Side-chain changes in a minibinder against a DUF4248 protein

The target is a DUF4248 domain-containing protein from a Bacteroidaceae bacterium.

Target sequence: MNRNYQFQQVVFSVPDGFKVRMYGKAELALLYFPQAANSVNARRMLMRMLVRCKECYRMLCSMGYQRGLHTFTPMMVACIVHYCGVPPD

The starting binder was a helical design of 92 residues: NEEEEEEEEDEDLADLIEEHEVSFDTVFYQVRQEAKGNKRIKKIVKKYQKKFAKYMRQAKETKDTDPKKTRKLLAIIEKLGKELKAEVKAAQ

A model of the two together, with the target as the first chain:
Amino acid sequence: MNRNYQFQQVVFSVPDGFKVRMYGKAELALLYFPQAANSVNARRMLMRMLVRCKECYRMLCSMGYQRGLHTFTPMMVACIVHYCGVPPD
Amino acid sequence: NEEEEEEEEDEDLADLIEEHEVSFDTVFYQVRQEAKGNKRIKKIVKKYQKKFAKYMRQAKETKDTDPKKTRKLLAIIEKLGKELKAEVKAAQ
């Protein structure tokens, strides 16, 4: 079962098992890439993933994302999970 | 607080170039939505597209031979994005 998060005209669908809240960029990156050697590597891997999904990246930017941000708002997190899927576990 | 600086020790320069390119494309998209036939903004966008293309080409050309120059060119591109937004806001 999924929860819906609405931003403007777009709806992000996120599985109930994933908690949508504010995450640190490094925190979220390590969830997606637990095999990364360190948080810098994990953040690089996360950003590569996000940049290569242009729809996700554009949406994040419309929510206020900039390269220097170290945290994602709950709506940004919902967007990421919607486009990229839940982090592996 | 965004005082946490970016550590570039392990960055892949190709990934960095791609991120700057997509980021600037996003800015162009947003500005074009605001233009809605505004001729002043269209002129501004055309000017910045030419500047962006020039610096992005140079950044891609130097990626393998002069990475330090590539990083300087990407900083210029980032500044251009901020200047574009400011100039468009001033033209409203």
């Amino acid at each position: 079962m999924n929860r819906n998060y609405q931003f403007q005209q777009v709806v992000f669908s996120v599985p109930d098992g994933f908690k949508v809240r504010m995450y640190g960029k490094a925190e979220l990156a390590l969830l997606y890439f637990p095999q990364a050697a360190n948080s810098v590597n994990a953040r690089r891997m996360l950003m590569r993933m996000l940049v290569r999904c242009k729809e996700c990246y554009r949406m994040l930017c419309s929510m206020g994302y900039q390269r220097g941000l170290h945290t994602f708002t709950p709506m940004m997190v919902a967007c990421i999970v919607h486009y990229c899927g839940v982090p592996p576990d | 607080n965004e005082e946490e600086e970016e550590e570039e020790e392990d960055e892949d320069l190709a990934d960095l170039i791609e991120e700057h390119e997509v980021s600037f494309d996003t800015v162009f998209y947003q500005v074009r939505q605001e233009a809605k036939g505004n001729k002043r903004i269209k002129k501004i966008v055309k000017k910045y597209q030419k500047k962006f293309a020039k610096y992005m080409r140079q950044a891609k050309e130097t990626k393998d031979t002069d990475p330090k120059k590539t990083r300087k060119l990407l900083a210029i591109i980032e500044k251009l994005g901020k200047e574009l937004k400011a100039e468009v806001k001033a033209a409203q």

The site is mostly helical and rich in arginine. The binder's first helix ran past the target's Arg44, Arg48 and Arg52, over Val51 and Tyr57, and on to Arg58 and Cys61, with loop residue Arg67 alongside. All structures and binding outcomes here came from calculation, not measurement. Each trial changed the binder's best sequence so far, called the parent sequence.

The first trial put alanine in place of Glu3 and histidine in place of Ser23, and predicted affinity was essentially unchanged. Position 3 lay off the interface, and histidine rested against the target's Tyr57 as serine had. The parent sequence stayed.

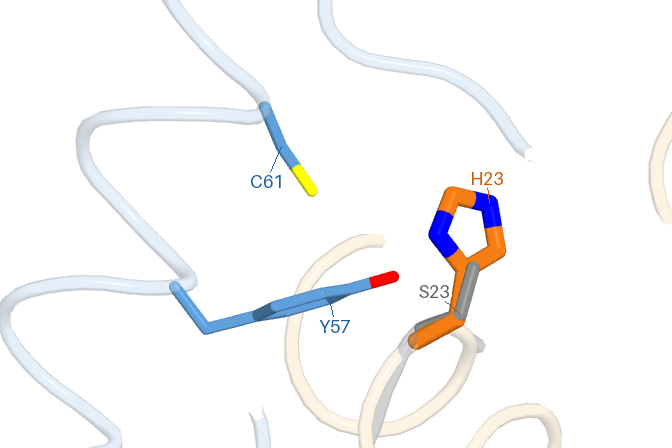
Histidine in place of Ser23 near target Tyr57 and Cys61, with the old side chain gray, the new orange and target residues blue. Dashes in these pictures mark polar contacts in a single prediction; only those that persist from model to model count as bonds in the text.

With threonine in place of Asp12 and isoleucine in place of Val45, the design ranked about level and was not kept. Position 12 lost its contact with target Arg44 and the binder shifted, suggesting that this contact was dispensable. Position 45, in the second helix, stayed clear of the target.

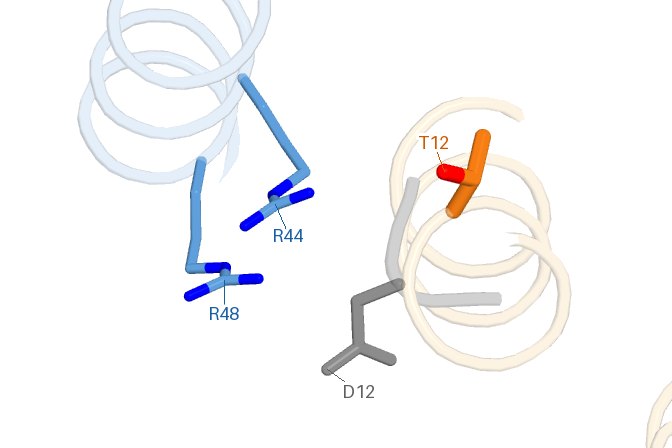
Threonine in place of Asp12, with target Arg44 and Arg48.

Glutamine in place of Asp12, serine in place of Asp15 and isoleucine in place of Glu18 lowered predicted affinity. No reliable binding arrangement emerged. Asp15 had formed salt bridges with target Arg48 and Arg52, and Glu18 with Arg52, so stripping three acids from this basic patch was the likely cost.

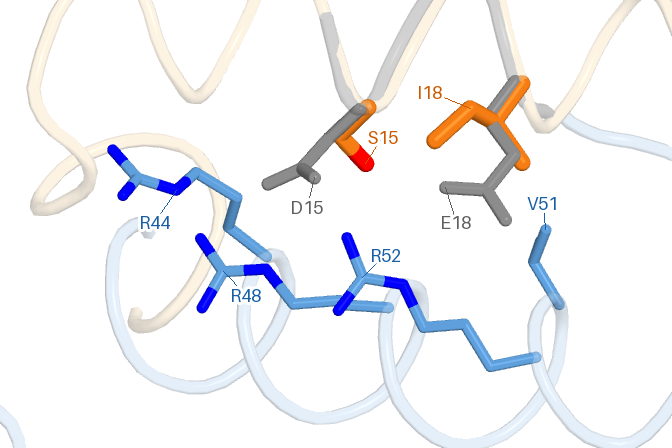
Serine at 15 and isoleucine at 18, overlaid on the earlier pose, with target Arg44, Arg48, Val51 and Arg52.

Leucine in place of Glu19, methionine in place of Val22 and arginine in place of Glu78 were disfavored by the calculation, which left the docking uncertain. Glu19 had hydrogen-bonded to target Tyr57 and paired with Arg67, neither of which leucine can do. Methionine may also have crowded valine's spot against target Val51 and Tyr57.

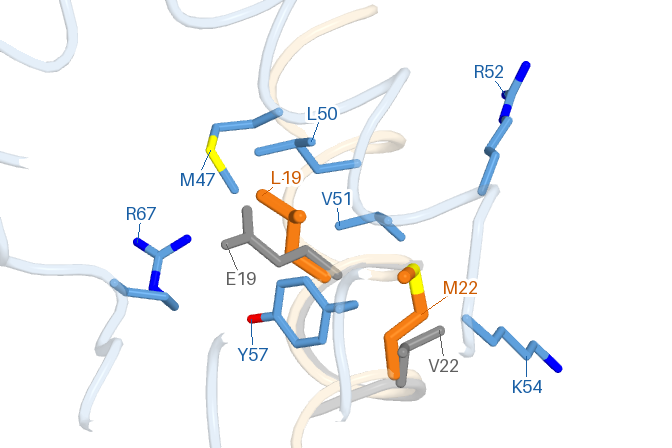
Leucine at 19 and methionine at 22, overlaid on the earlier pose, with target Val51, Tyr57 and Arg67.

Next came tyrosine in place of Glu6, glutamate in place of Asp10 and tryptophan in place of Tyr29, and the design ranked higher. Positions 6 and 10 remained off the interface, but tryptophan reached target Arg58, which tyrosine had not steadily touched. A broad indole ring suits an arginine side chain and plausibly helped, although it was not tested alone. All three changes entered the parent sequence.

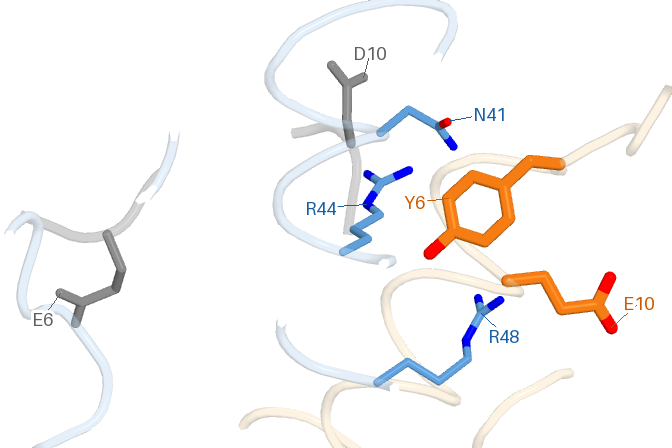
Tyrosine at 6 and glutamate at 10, with the old binder overlaid on the new pose, near target Asn41, Arg44 and Arg48.

Predicted affinity fell sharply with valine in place of Glu8 and lysine in place of Asp25. Glu8 had only grazed target Val40, whereas Asp25 had made salt bridges to target Lys54 and Arg58. A positive charge between those two probably explains why the binder could no longer be placed reliably.

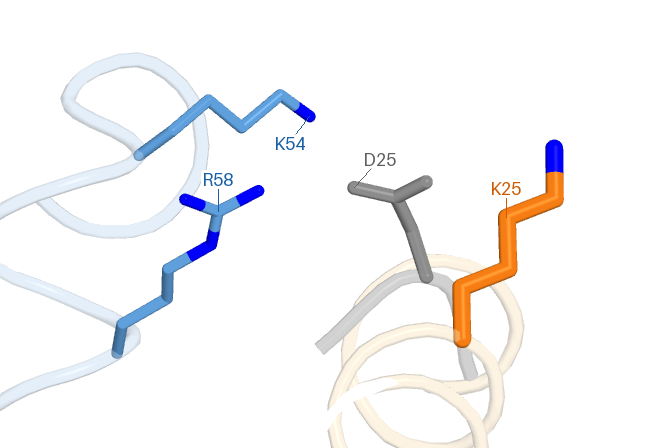
Lysine in place of Asp25, with target Lys54 and Arg58.

Aspartate in place of Glu2 and asparagine in place of Glu19 ranked far lower, with no dependable model of the complex. Glu2 had no steady contact, so suspicion falls on position 19. Asparagine is shorter and neutral, a poor substitute for a glutamate that lay against target Val51 and paired with Arg67.

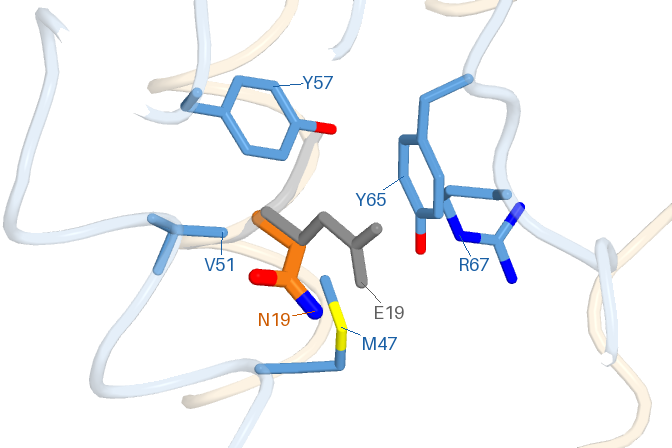
Asparagine at 19, overlaid on the earlier pose, with target Val51, Tyr57 and Arg67.

Histidine in place of Glu8 and alanine in place of Ser23 made little difference to the ranking. Position 8 lost its faint touch on target Val40, while alanine sat more firmly against target Tyr57 than serine had. Neither was adopted.

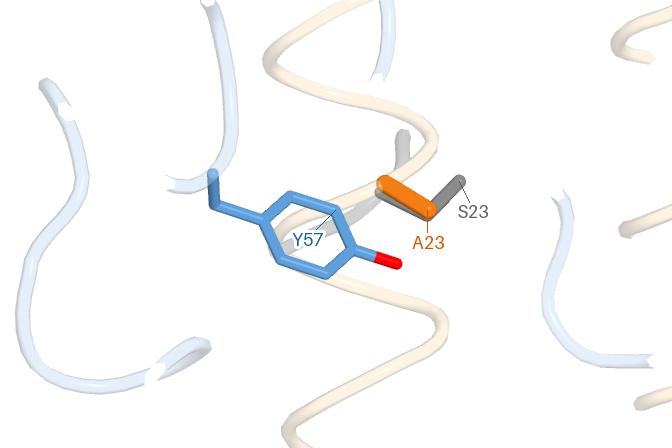
Alanine in place of Ser23, with target Tyr57.

A design with arginine in place of Glu2, alanine in place of Glu4 and aspartate in place of Glu18 was expected to be a weaker binder, and its position was poorly defined. Only Glu18 had contacted the target, at Val51 and Arg52. Aspartate keeps the charge but is one carbon shorter, so reach may have mattered, as may the loss of negative charge at the N-terminus.

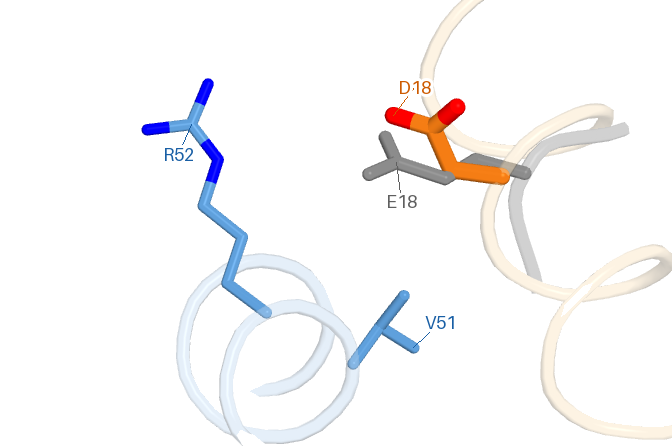
Aspartate in place of Glu18, with target Val51 and Arg52.

The calculation disfavored aspartate in place of Glu8 together with serine in place of Thr26, and found no convincing fit. Thr26 had nestled against target Arg58 and Cys61. Since Glu8 was peripheral, the loss of threonine's methyl group seems the likelier cause.

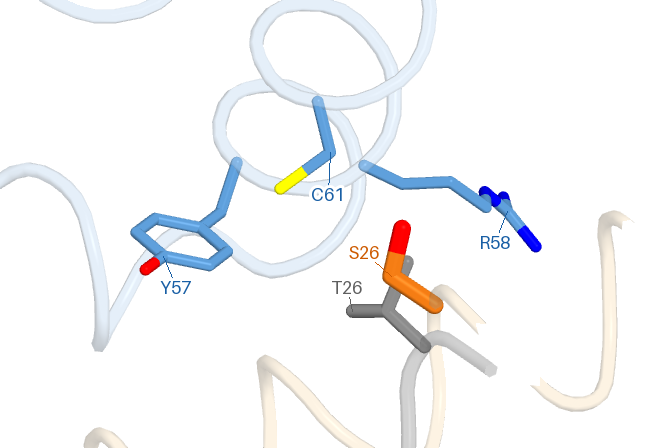
Serine in place of Thr26, with target Tyr57, Arg58 and Cys61.

Glutamine in place of Asp25, tryptophan in place of Thr26 and asparagine in place of Gln30 brought a large fall in predicted affinity. The docking was unresolved. Glutamine could not keep the salt bridges to target Lys54 and Arg58, and tryptophan may have been too bulky for threonine's space. Gln30 had only brushed target Cys61 and Ser62.

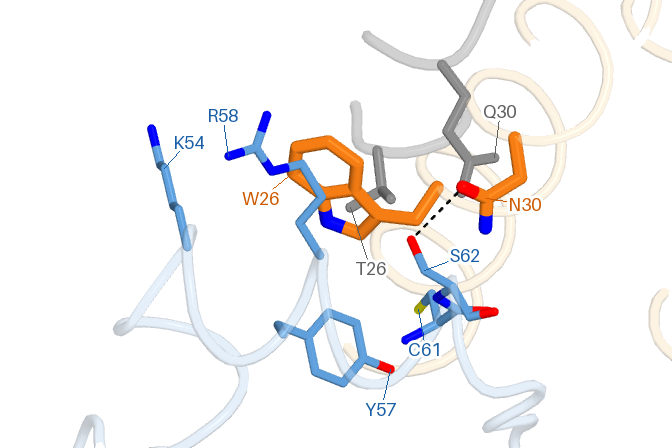
Tryptophan at 26 and asparagine at 30, with target Tyr57, Arg58, Cys61 and Ser62.

With histidine in place of Ser23 and methionine in place of Phe28, predicted affinity rose. Histidine both lay against target Tyr57 and hydrogen-bonded to it, while position 28 stayed off the interface. The same histidine had brought neither that bond nor a gain in the first trial, so any benefit may depend on methionine or the intervening changes. Both were carried forward.

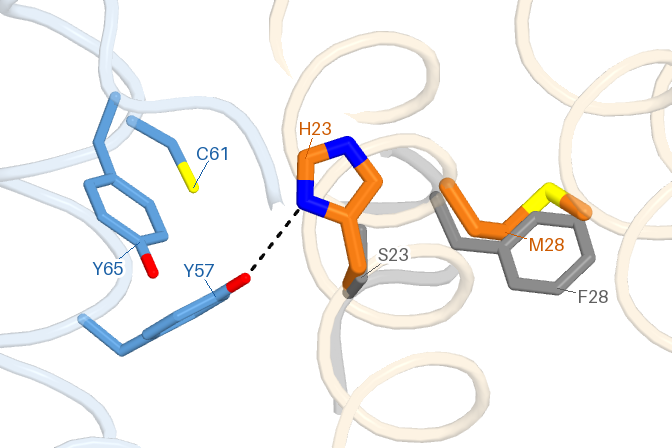
Histidine at 23 and methionine at 28, with target Tyr57, Cys61 and Tyr65.

Phenylalanine in place of Glu11 and lysine in place of Glu19 were strongly disfavored, leaving no trustworthy pose. The first removed a salt bridge to target Arg44. The second put a positive charge where glutamate had lain against target Val51 and Arg67, probably repelling the arginine.

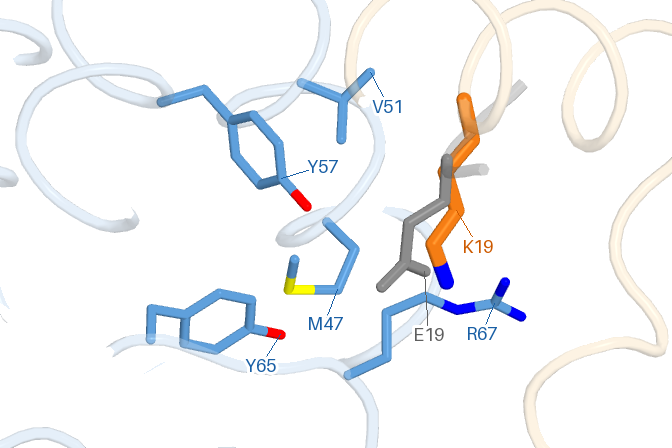
Lysine in place of Glu19, with target Met47, Val51 and Arg67.

The ranking held about steady with asparagine in place of Glu11 and leucine in place of Glu18. Salt bridges to target Arg44 and Arg52 disappeared, but leucine still covered target Val51, and binder His20 gained a hydrogen bond to target Arg67. Nonpolar contact at position 18 may therefore matter more than charge. The parent sequence was retained.

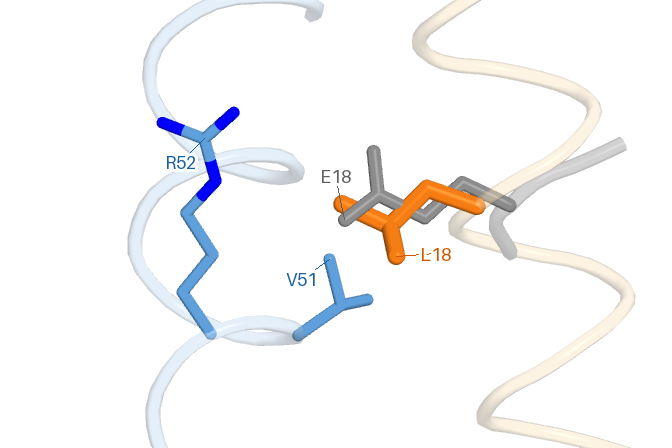
Leucine in place of Glu18, with target Val51 and Arg52.

Isoleucine in place of Leu16, serine in place of Glu18 and phenylalanine in place of Trp29 ranked much lower. Position 16 still skimmed target Arg67, and phenylalanine still met target Arg58. Serine, however, lost target Arg52 and scarcely reached Val51, again suggesting that position 18 needs length, though the smaller ring at 29 could also have contributed.

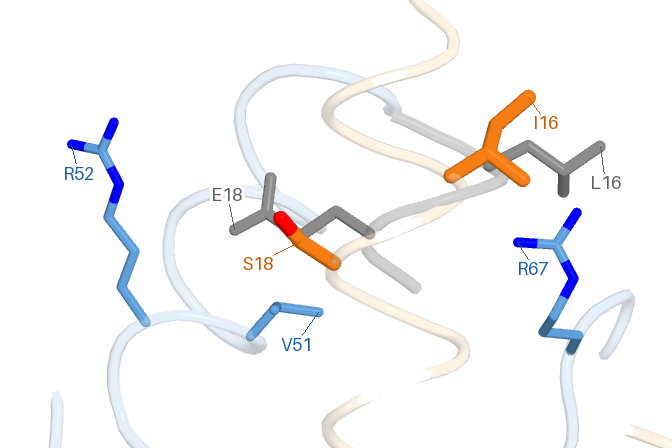
Serine at 18 and isoleucine at 16, with target Val51, Arg52 and Arg67.

Phenylalanine in place of Glu11, now with lysine in place of Asp15, was expected to give a much weaker binder. The acids had paired with target Arg44 and Arg48 respectively, and the variant found no secure placement. Since Glu11 had been replaceable by asparagine, the charge reversal facing Arg48 is the stronger suspect.

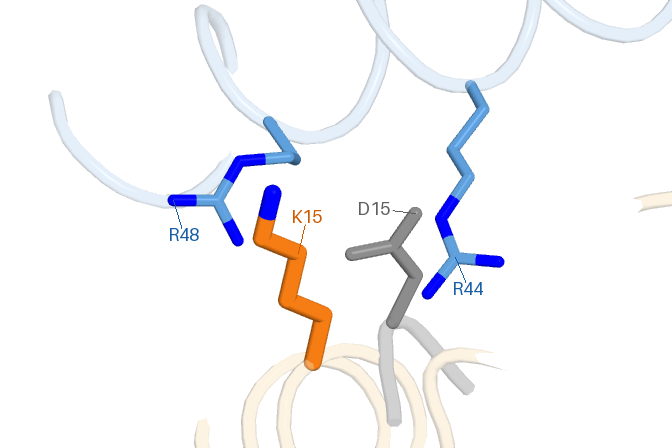
Lysine in place of Asp15, with target Arg44 and Arg48.

Lysine in place of Leu16 and asparagine in place of His23 sent predicted affinity steeply down, with the binding mode uncertain. Lysine brought positive charge near target Arg67, and asparagine removed the ring that had bonded to target Tyr57. Small residues had been tolerated at 23 earlier, so the lysine may bear much of the cost.

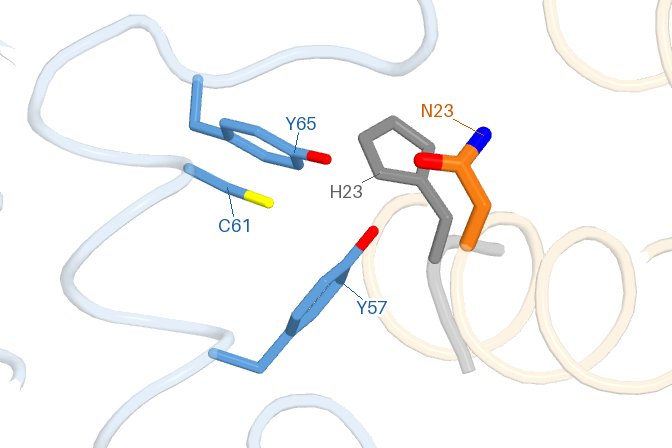
Asparagine in place of His23, with target Tyr57, Cys61 and Tyr65.

The design with leucine in place of Asp15 and glycine in place of Glu19 ranked far lower and did not dock convincingly. Leucine could not pair with target Arg48. Glycine left no side chain to meet target Val51 and Arg67, and may also have loosened the helix.

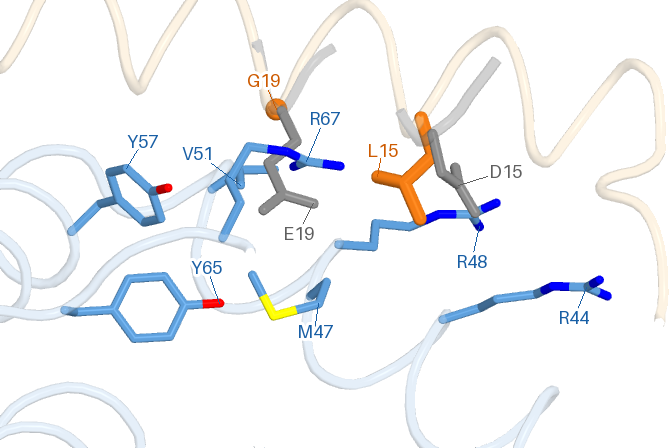
Leucine at 15 and glycine at 19, with target Arg48, Val51 and Arg67.

Alanine in place of Glu3 and valine in place of Gln30 raised predicted affinity greatly. Valine settled against target Cys61 and Ser62, which glutamine had only brushed. Binder Glu19 also gained contact with target Met47, and binder His20 and His23 engaged target Arg67. Alanine made no steady contact and had shown no benefit in the first trial, so the compact, nonpolar valine is the likelier source. Both changes were kept.

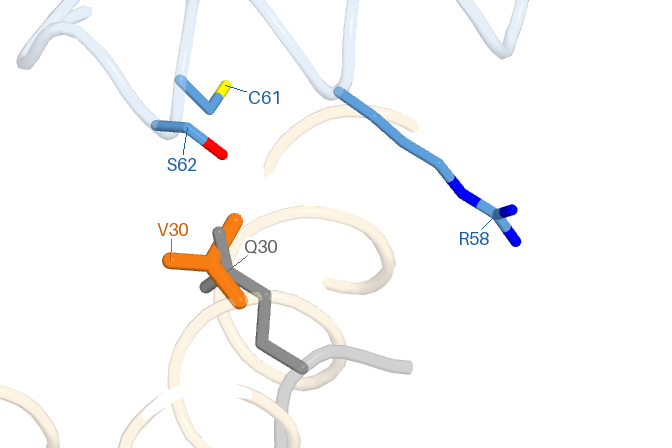
Valine in place of Gln30, with target Arg58, Cys61 and Ser62.

That design was the best overall, ranking far above the start with a confidently modelled interface. It carried Ala3, Tyr6, Glu10, His23, Met28, Trp29 and Val30.

Final sequence: NEAEEYEEEEEDLADLIEEHEVHFDTVMWVVRQEAKGNKRIKKIVKKYQKKFAKYMRQAKETKDTDPKKTRKLLAIIEKLGKELKAEVKAAQ

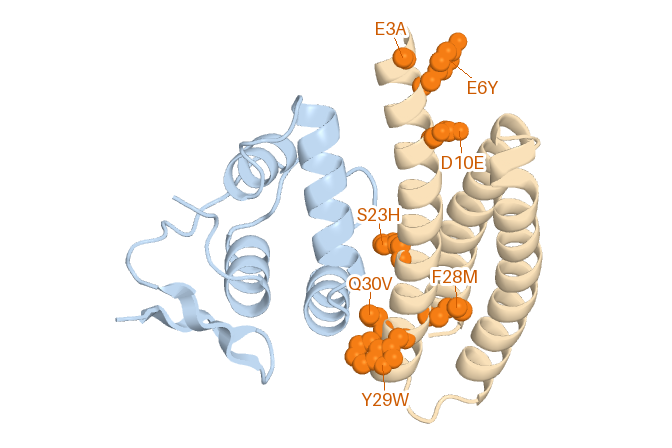
The final complex, with the target pale blue, the binder pale orange and side chains that differ from the start as orange spheres.

The predictions favor a helix that offers acids to this target's basic residues and close packing between them. Binder Asp15 should face target Arg48, and binder Glu19 should lie across target Met47 and Val51 to Arg67; every variant replacing either ranked lower, though always alongside other changes. Position 18 appears to need the reach of glutamate or leucine to cover target Val51, and an acid seems best at 25.

Farther along, the calculations favor valine at 22 and histidine at 23 against target Tyr57, threonine at 26 and tryptophan at 29 against target Arg58, and valine at 30 against target Cys61 and Ser62. They argue against lysine at binder positions 15, 16, 19 and 25, short side chains at 18 and 19, and either shrinking or greatly enlarging Thr26.